Substitutions in a minibinder designed against flavodoxin from unclassified Massilia

Target sequence: MKTAIYFGSTSGNTEEVADLIARYLGMHQVDKYDLARTGLAGADAYDLLVFGIPTWDGGNLQGDWEDRWQELSRIDFSNRLVALFGLGDQYGYSETYLDGMGMLHAHLSGLGARIVGSWPAAGYSFESSKALCQREGRFVGLALDVESEGHLTEPRVMEWCRQVVEAAAERTVSAAVTCAVT

Starting binder sequence: SEEEEEREEALFDRIQRLLSEFEREIEADNDPEAEAIAEEIMEEIERLTDPRFKEFLQSQLRVLLRKWDARR

A model of the two together, with the target as the first chain:
């Protein structure tokens, strides 16, 4: 399965997580793209699109993602899966934890993307998050806190990649995350 | 040790390449080659000492074995 990881990275932490994900998706053919250097052109060549986005500064959209936002509408999502990962500070920005991932999920869902790789919210300490599907008790993608819980990053990535590979192999809609916000 | 960790990581990466080959043979309906690769994967997994790597790769193998059973 051809896989692309597209990430926006402000401090380099999101890139390091993308490297870990590429390692644990190593059964797939994995290409990585930094949005500071490369746009989303060519995304239609891939079966699985992994998007990584950090959230800082009160929940604002990360700059590289903001610059490339319009390019997302050019992707044909009809025959490919999407999986998301987000970095944030659940204690320092507790009212906007992973809001960037939440905004990305909402936008992709409006474009018809099939998103897999939801992640349990149990065990996290935050006040609110746009990435939280409250009915399911799950984040819409992989939730990470490299500053406060750095030792959990690799175990979380390993388990999430295991689930994403399973969803991709089964091509099951039941693994798709549709957060019905009502 | 660093040398032991490097050997373990190299083995992990090799098994992931074998899993990729296994999937290709499954999709090509090449059952004799798929069986040979599956046996090699199982053998190589037993050489790992880190239980996290072992469990991870066993789960990947199980995913592909289910896919193969569904096609046969």
């Amino acid at each position: 399965m051809k896989t692309a990881i597209y990430f926006g990275s402000t401090s380099g932490n999101t890139e390091e997580v993308a490297d870990l994900i590429a390692r644990y998706l190593g059964m797939h053919q994995v290409d990585k793209y930094d949005l500071a250097r490369t746009g989303l052109a060519g995304a239609d060549a891939y079966d699985l699109l992994v998007f990584g986005i950090p959230t800082w500064d009160g929940g604002n959209l990360q700059g590289d993602w903001e610059d490339r936002w319009q390019e997302l509408s050019r992707i044909d999502f009809s025959n490919r899966l999407v999986a998301l990962f987000g970095l944030g500070d659940q204690y320092g920005y507790s009212e906007t934890y992973l809001d960037g991932m939440g905004m990305l999920h909402a936008h992709l869902s409006g474009l018809g993307a099939r998103i897999v790789g939801s992640w349990p919210a149990a065990g996290y300490s935050f006040e609110s998050s746009k990435a939280l599907c409250q009915r399911e008790g799950r984040f819409v993608g992989l939730a990470l806190d490299v500053e406060s819980e750095g030792h959990l990053t690799e175990p979380r990535v390993m388990e999430w990649c295991r689930q994403v590979v399973e969803a991709a192999a089964e091509r099951t809609v039941s693994a798709a995350v549709t957060c019905a916000v009502t | 040790s660093e040398e032991e960790e490097e050997r373990e990581e190299a083995l992990f990466d090799r098994i992931q390449r074998l899993l990729s080959e296994f999937e290709r043979e499954i999709e090509a309906d090449n059952d004799p080659e798929a069986e040979a690769i599956a046996e090699e994967i199982m053998e190589e997994i037993e050489r790992l000492t880190d239980p996290r790597f072992k469990e991870f790769l066993q789960s990947q193998l199980r995913v592909l074995l289910r896919k193969w059973d569904a096609r046969r």

All structures, and the effect of every sequence change, were inferred by computation rather than measured.

(1) The first variant introduced F12V/V63I/K67V into the binder. F12, in helix 1, had packed on target Y24; in helix 3, V63 had grazed target E166 and A169, and K67 had no lasting partner. For binding to the target, the combination was predicted to be very harmful, and the starting design remained the incumbent. I63 packed on target V165 and E166, but V12 only brushed target R23 and V67 only brushed target A169. Losing the aromatic contact with target Y24 was a plausible cause, though it was not isolated.

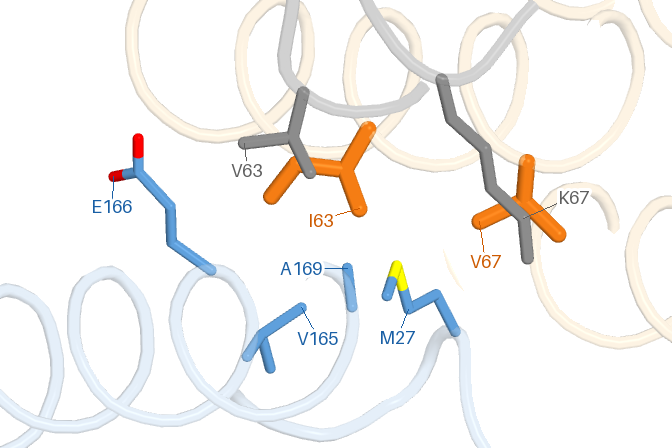
V63I/K67V near target V165, E166 and A169, with old side chains gray, new ones orange and target residues blue. The close-ups each come from a single predicted structure, whose polar contacts are dashed; the text counts only contacts that most of the models share.

(2) Q16Y replaced a helix 1 glutamine that hydrogen-bonded to the backbone of target R23 and lay against target G26. The variant looked like a worse binder than the incumbent in the prediction and was dropped. Y16 hydrogen-bonded to the backbone of target Y24, G26 and M27, and binder E23 bonded to target H28. These gains did not explain the decline, although a bulky ring may have fitted poorly so near the target's backbone.

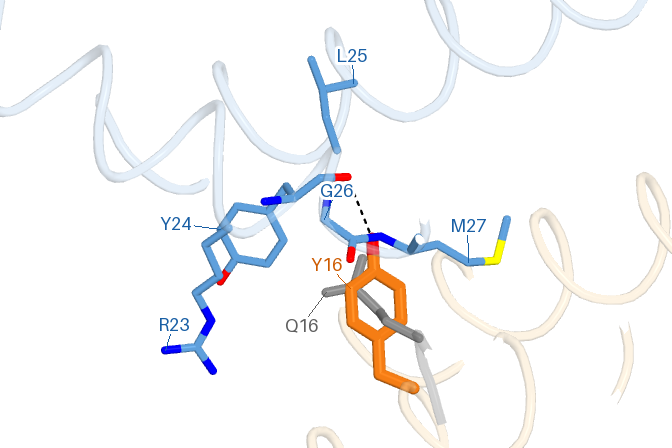
Q16Y beside target R23, Y24, G26 and M27.

(3) Q16N/S20G/K67V altered the same glutamine, the unpartnered K67, and S20, which had touched target M27 and hydrogen-bonded to its backbone. With these substitutions, predicted affinity rose, and the variant became the incumbent. N16 preserved the glutamine's contacts, G20 scarcely reached target M27, and V67 packed on target A169. Shorter side chains may have let helix 1 settle closer while valine added a nonpolar contact, but no substitution could be credited alone.

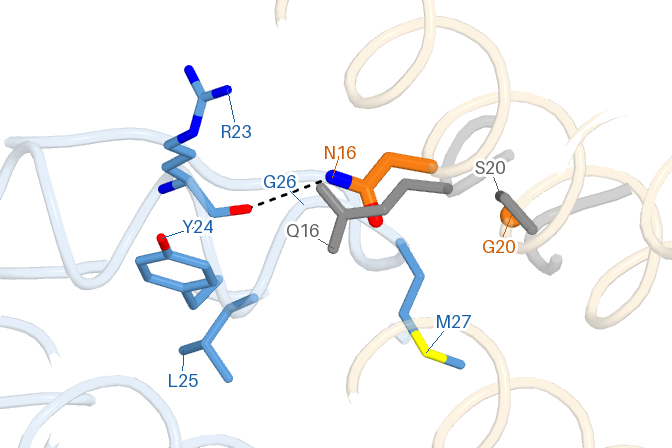
Q16N/S20G beside target R23, G26 and M27.

(4) F53S removed a helix 3 ring that rested on target Y24 and M158. Predicted affinity stayed about the same, and the incumbent was kept. S53 made no persistent contact and binder N16 lost its bond to target R23, while binder V63 settled against target E166. The ring at position 53 thus appeared dispensable.

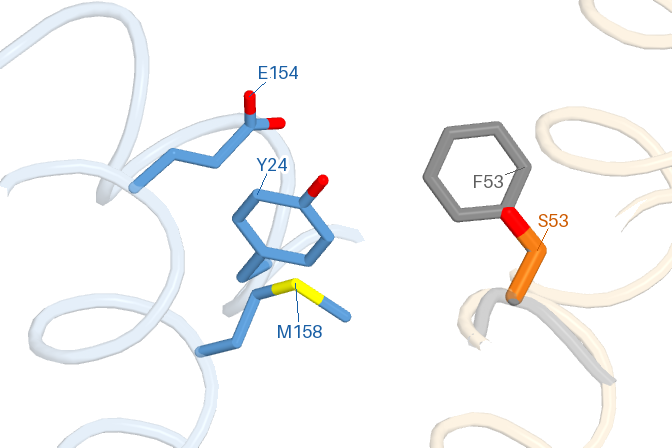
F53S near target Y24, E154 and M158.

(5) R52L/F56L changed two helix 3 residues: R52 had skimmed target M158, and F56 had packed on target Y24, M158 and R162. The binder's modelled hold on the target was much weaker, and the variant was discarded. L52 picked up target M158, but L56 no longer reached it, and binder Q60 left target V165. Leucine probably could not cover the surface that the flat ring at position 56 had spanned.

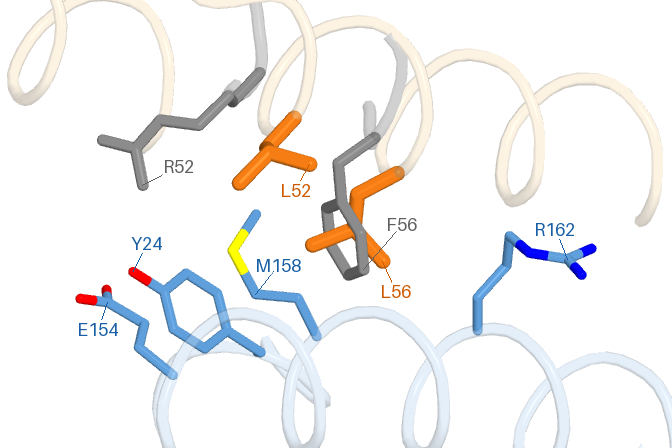
R52L/F56L among target Y24, E154, M158 and R162.

(6) E9D/L64F shortened E9, which formed a salt bridge with target R23, and enlarged L64, which lay on target M27. The interface was predicted to bind much as before, so neither substitution was adopted. D9 kept the salt bridge, and F64 reached both target M27 and A169, while binder L19 lost its contact with that methionine. The larger ring may simply have traded one nonpolar contact for another.

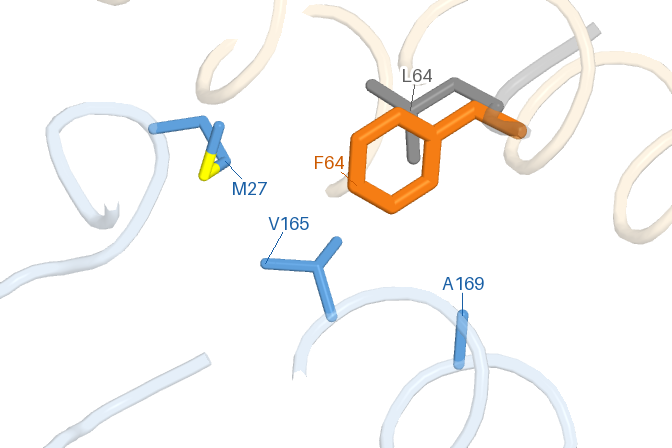
L64F near target M27, V165 and A169.

(7) E9A removed the helix 1 carboxylate that paired with target R23. For predicted binding, this was essentially inconsequential, and the incumbent stood. A9 hardly touched the arginine. The salt bridge seemed to be worth little, as is common where water competes for both charges.

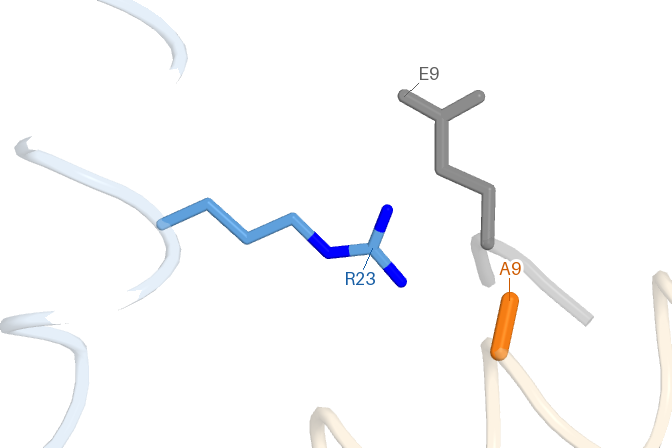
E9A opposite target R23.

(8) E27D/F56M changed E27, a helix 1 residue then without a regular partner, and F56, which spanned target Y24, M158 and R162. The variant looked like a far worse binder than the incumbent in the model and was rejected. D27 remained unengaged, M56 retained only target Y24, and binder N16 lost its bond to target R23. As with leucine, a nonpolar side chain without a ring appeared insufficient at position 56.

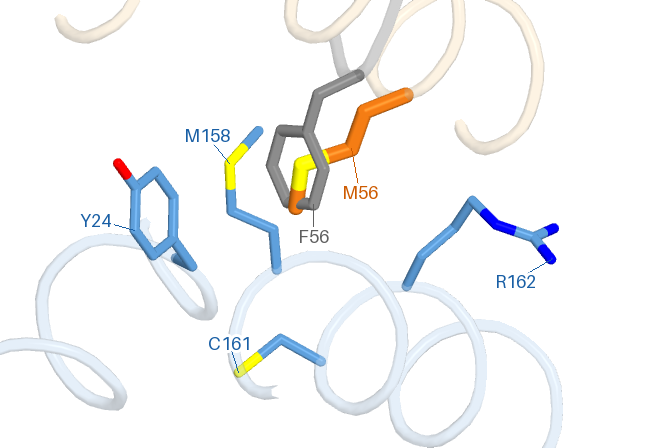
F56M among target Y24, M158 and R162.

(9) F12N/E23D/F53S affected three interface residues. F12 had packed on target R23 and Y24, E23 had touched target M1 and hydrogen-bonded to its backbone, and F53 had rested on target Y24 and M158. The binder's computed affinity fell with these changes, and none was kept. N12 and S53 lost contact, and D23 merely grazed target M27 and A169. Because F53S alone had been neutral, the likelier causes were the missing ring at position 12 and the shorter reach at position 23.

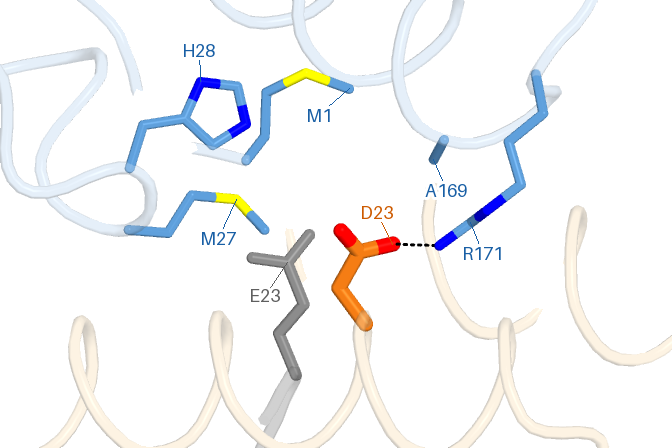
E23D near target M1, M27, H28 and A169.

(10) E2R/Q60L changed E2, which had no stable target contact, and Q60, which lay against target M27 and V165 from helix 3. Predicted affinity went up, and this variant became the incumbent. R2 stayed out of contact, while L60 packed on target R162 and V165. Binder N16 moved its hydrogen bond to the backbone of target M27, and binder R52 formed a salt bridge with target E154. Leucine probably suited the valine and the arginine's aliphatic stem better than a polar amide had, although R2 could not be excluded as a contributor.

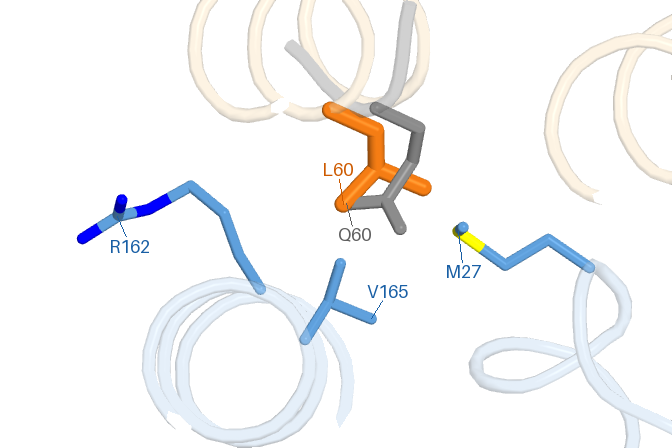
Q60L near target M27, R162 and V165.

(11) N16S/R52I replaced N16, which touched target G26 and bonded to the backbone of target M27, and R52, the partner of target E154. The binder's expected hold on the target was roughly unchanged, and the incumbent was retained. S16 still touched target G26 but lacked the hydrogen bond, and I52 exchanged the salt bridge for packing on target M158. Neither polar interaction appeared essential, though the new packing may have offset their loss.

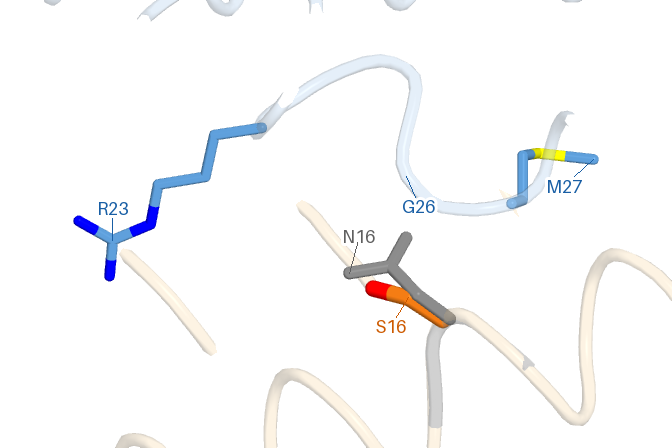
N16S beside target R23, G26 and M27.

(12) L19F/E27K/L60R altered L19, which packed on target M27 from helix 1, the unengaged E27, and L60, which sat on target R162 and V165. The interface was predicted to bind far worse, and the variant was set aside. F19 and K27 had no sustained contacts. R60 bonded to the backbone of target Y24 and touched target M27 and V165, but binder N16, R52 and V67 each lost an interaction. A positive charge in a largely nonpolar site near target R162 may have been costly, as may the ring at position 19.

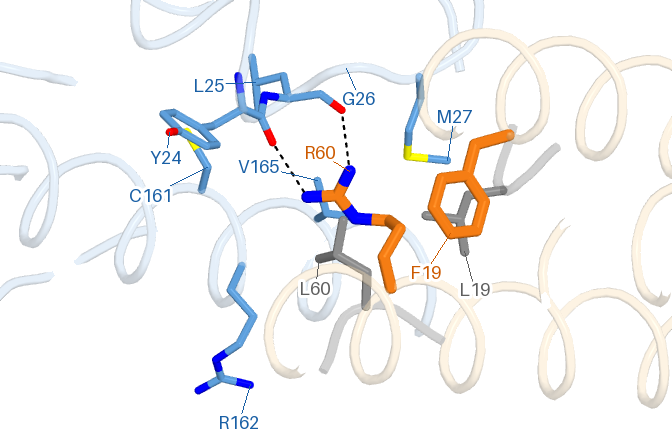
L19F/L60R near target Y24, M27, R162 and V165.

(13) L19T/V67Y replaced the nonpolar residues that packed on target M27 and A169, respectively. For binding, the pair was computed to be strongly harmful, and it was not carried forward. T19 only skirted target M27, whereas Y67 still lay on target A169; binder N16 and E23 lost their hydrogen bonds to the target's backbone. Threonine may have been too short and polar to cover the methionine, or tyrosine too bulky for its site.

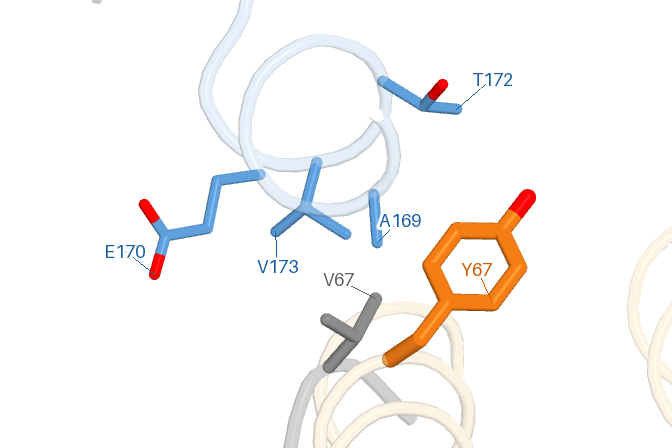
V67Y near target A169 and E170.

(14) F12Y/L19I/R52Y changed F12, packed on target R23 and Y24; L19, packed on target M27; and R52, paired with target E154. The modelled variant looked like a worse binder than the incumbent, which was kept. Y12 bonded to the backbone of target R23 but left Y24, I19 stayed on target M27, and Y52 lay against target E154 and M158. Departure from target Y24 again accompanied a decline, but the branched isoleucine could also have shifted helix 1.

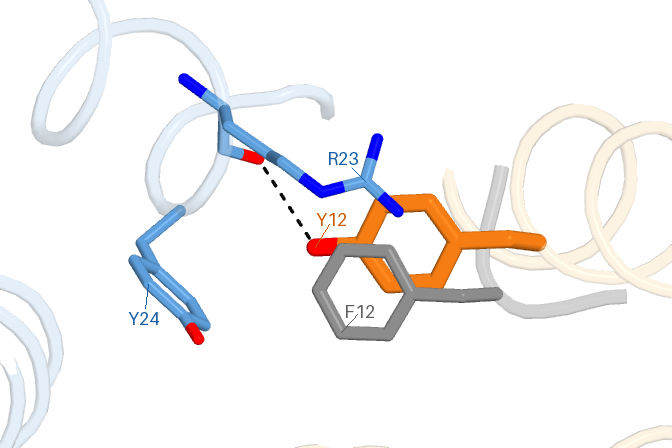
F12Y beside target R23 and Y24.

(15) R52M/F56Y/R66H lay wholly in helix 3. R52 had formed a salt bridge with target E154, F56 had packed on target Y24 and M158, and R66 had paired with target E166 and E170. Through these changes, predicted affinity held about steady, and the incumbent stayed. M52 packed on target M158 and H66 lost contact, while Y56 preserved the ring's packing and bonded to the backbone of target Y24. Keeping an aromatic residue at position 56 seemed to matter more than keeping the salt bridges.

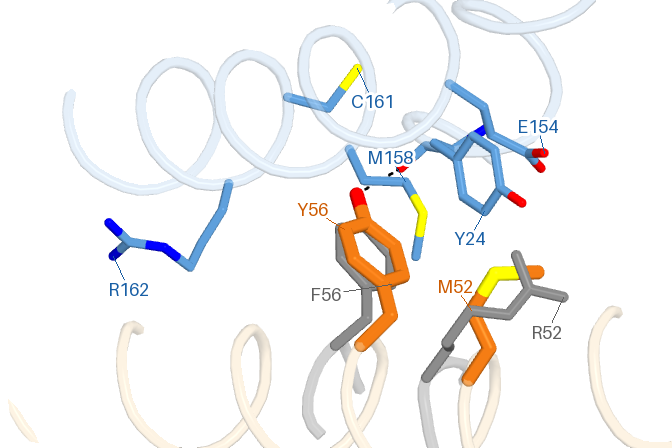
R52M/F56Y among target Y24, E154, M158 and R162.

(16) L19F/R66F put rings in place of the leucine on target M27 and the arginine paired with target E166 and E170. Predicted affinity went down sharply, and the variant was dropped. F19 still touched the methionine, F66 found no partner, and binder N16 lost its backbone hydrogen bond. Since losing the same salt bridges had been tolerated in variant 15, crowding at position 19 was the likelier cause.

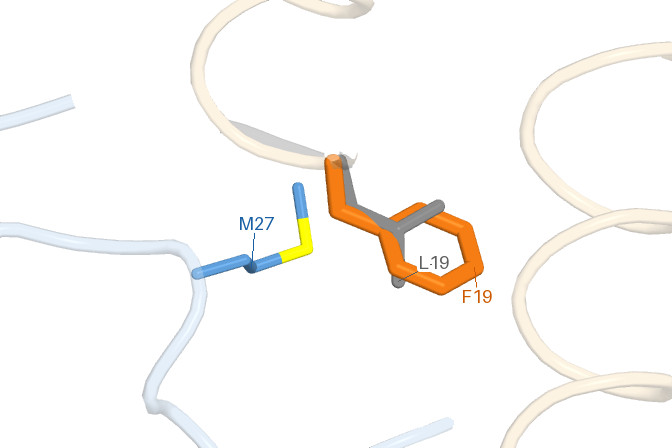
L19F beside target M27.

(17) F53L replaced a ring that by then only grazed target R23 and Y24. The binder's predicted hold on the target was stronger, and the variant became the incumbent. L53 made the same marginal contacts, so the interface offered no clear explanation. Leucine's greater preference for helices may have helped.

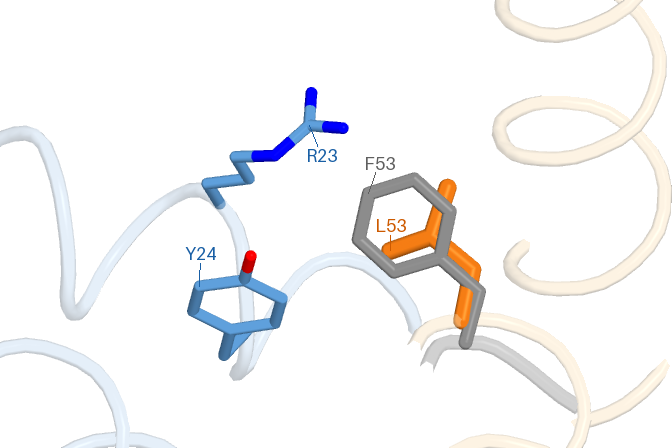
F53L near target R23 and Y24.

(18) L19W/L53A/V67I changed L19, on target M27; L53, which brushed target R23 and Y24; and V67, on target A169 and E170. The interface was computed to bind much worse, and the incumbent was retained. W19 and I67 kept their predecessors' partners, A53 had none, and binder E23 and S59 lost contact with target M27 and R162, respectively. With serine tolerated earlier at position 53 and the change at 67 conservative, tryptophan's bulk was the most plausible cause.

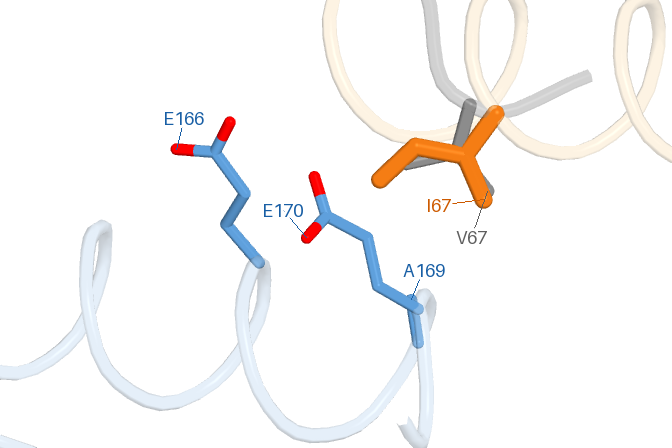
V67I near target E166, A169 and E170.

The best design overall was variant 17, which carried E2R/Q16N/S20G/F53L/Q60L/K67V. It had a confidently modelled interface and was predicted to bind far better than the starting design.

Final binder sequence: SREEEEREEALFDRINRLLGEFEREIEADNDPEAEAIAEEIMEEIERLTDPRLKEFLQSLLRVLLRVWDARR

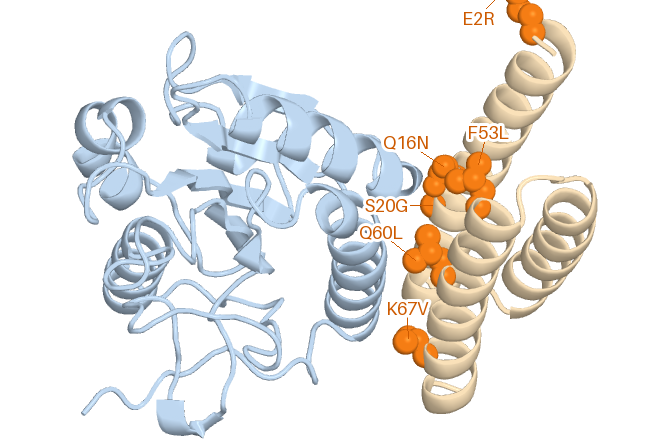
The final complex, with the target pale blue, the binder pale orange and side chains that differ from the start as orange spheres.

The predictions favored nonpolar side chains of closely matched size on binder helices 1 and 3. These were phenylalanine at 12 against target R23 and Y24, leucine at 19 against target M27, an aromatic ring at 56 across target Y24 and M158, and leucine at 60 against target R162 and V165. Every variant that replaced F12 or L19, or removed the ring at 56, was predicted to bind worse, although each also carried other substitutions.

Around this core, the predictions favored a small polar residue at binder position 16 beside target G26, leucine at 53 and, less certainly, glycine at 20, glutamate at 23 near target M1 and valine at 67 on target A169. Salt bridges from binder positions 9, 52 and 66 appeared expendable. The changes to avoid were bulky rings at 16 or 19, non-aromatic residues at 12 or 56, and probably a positive charge at 60.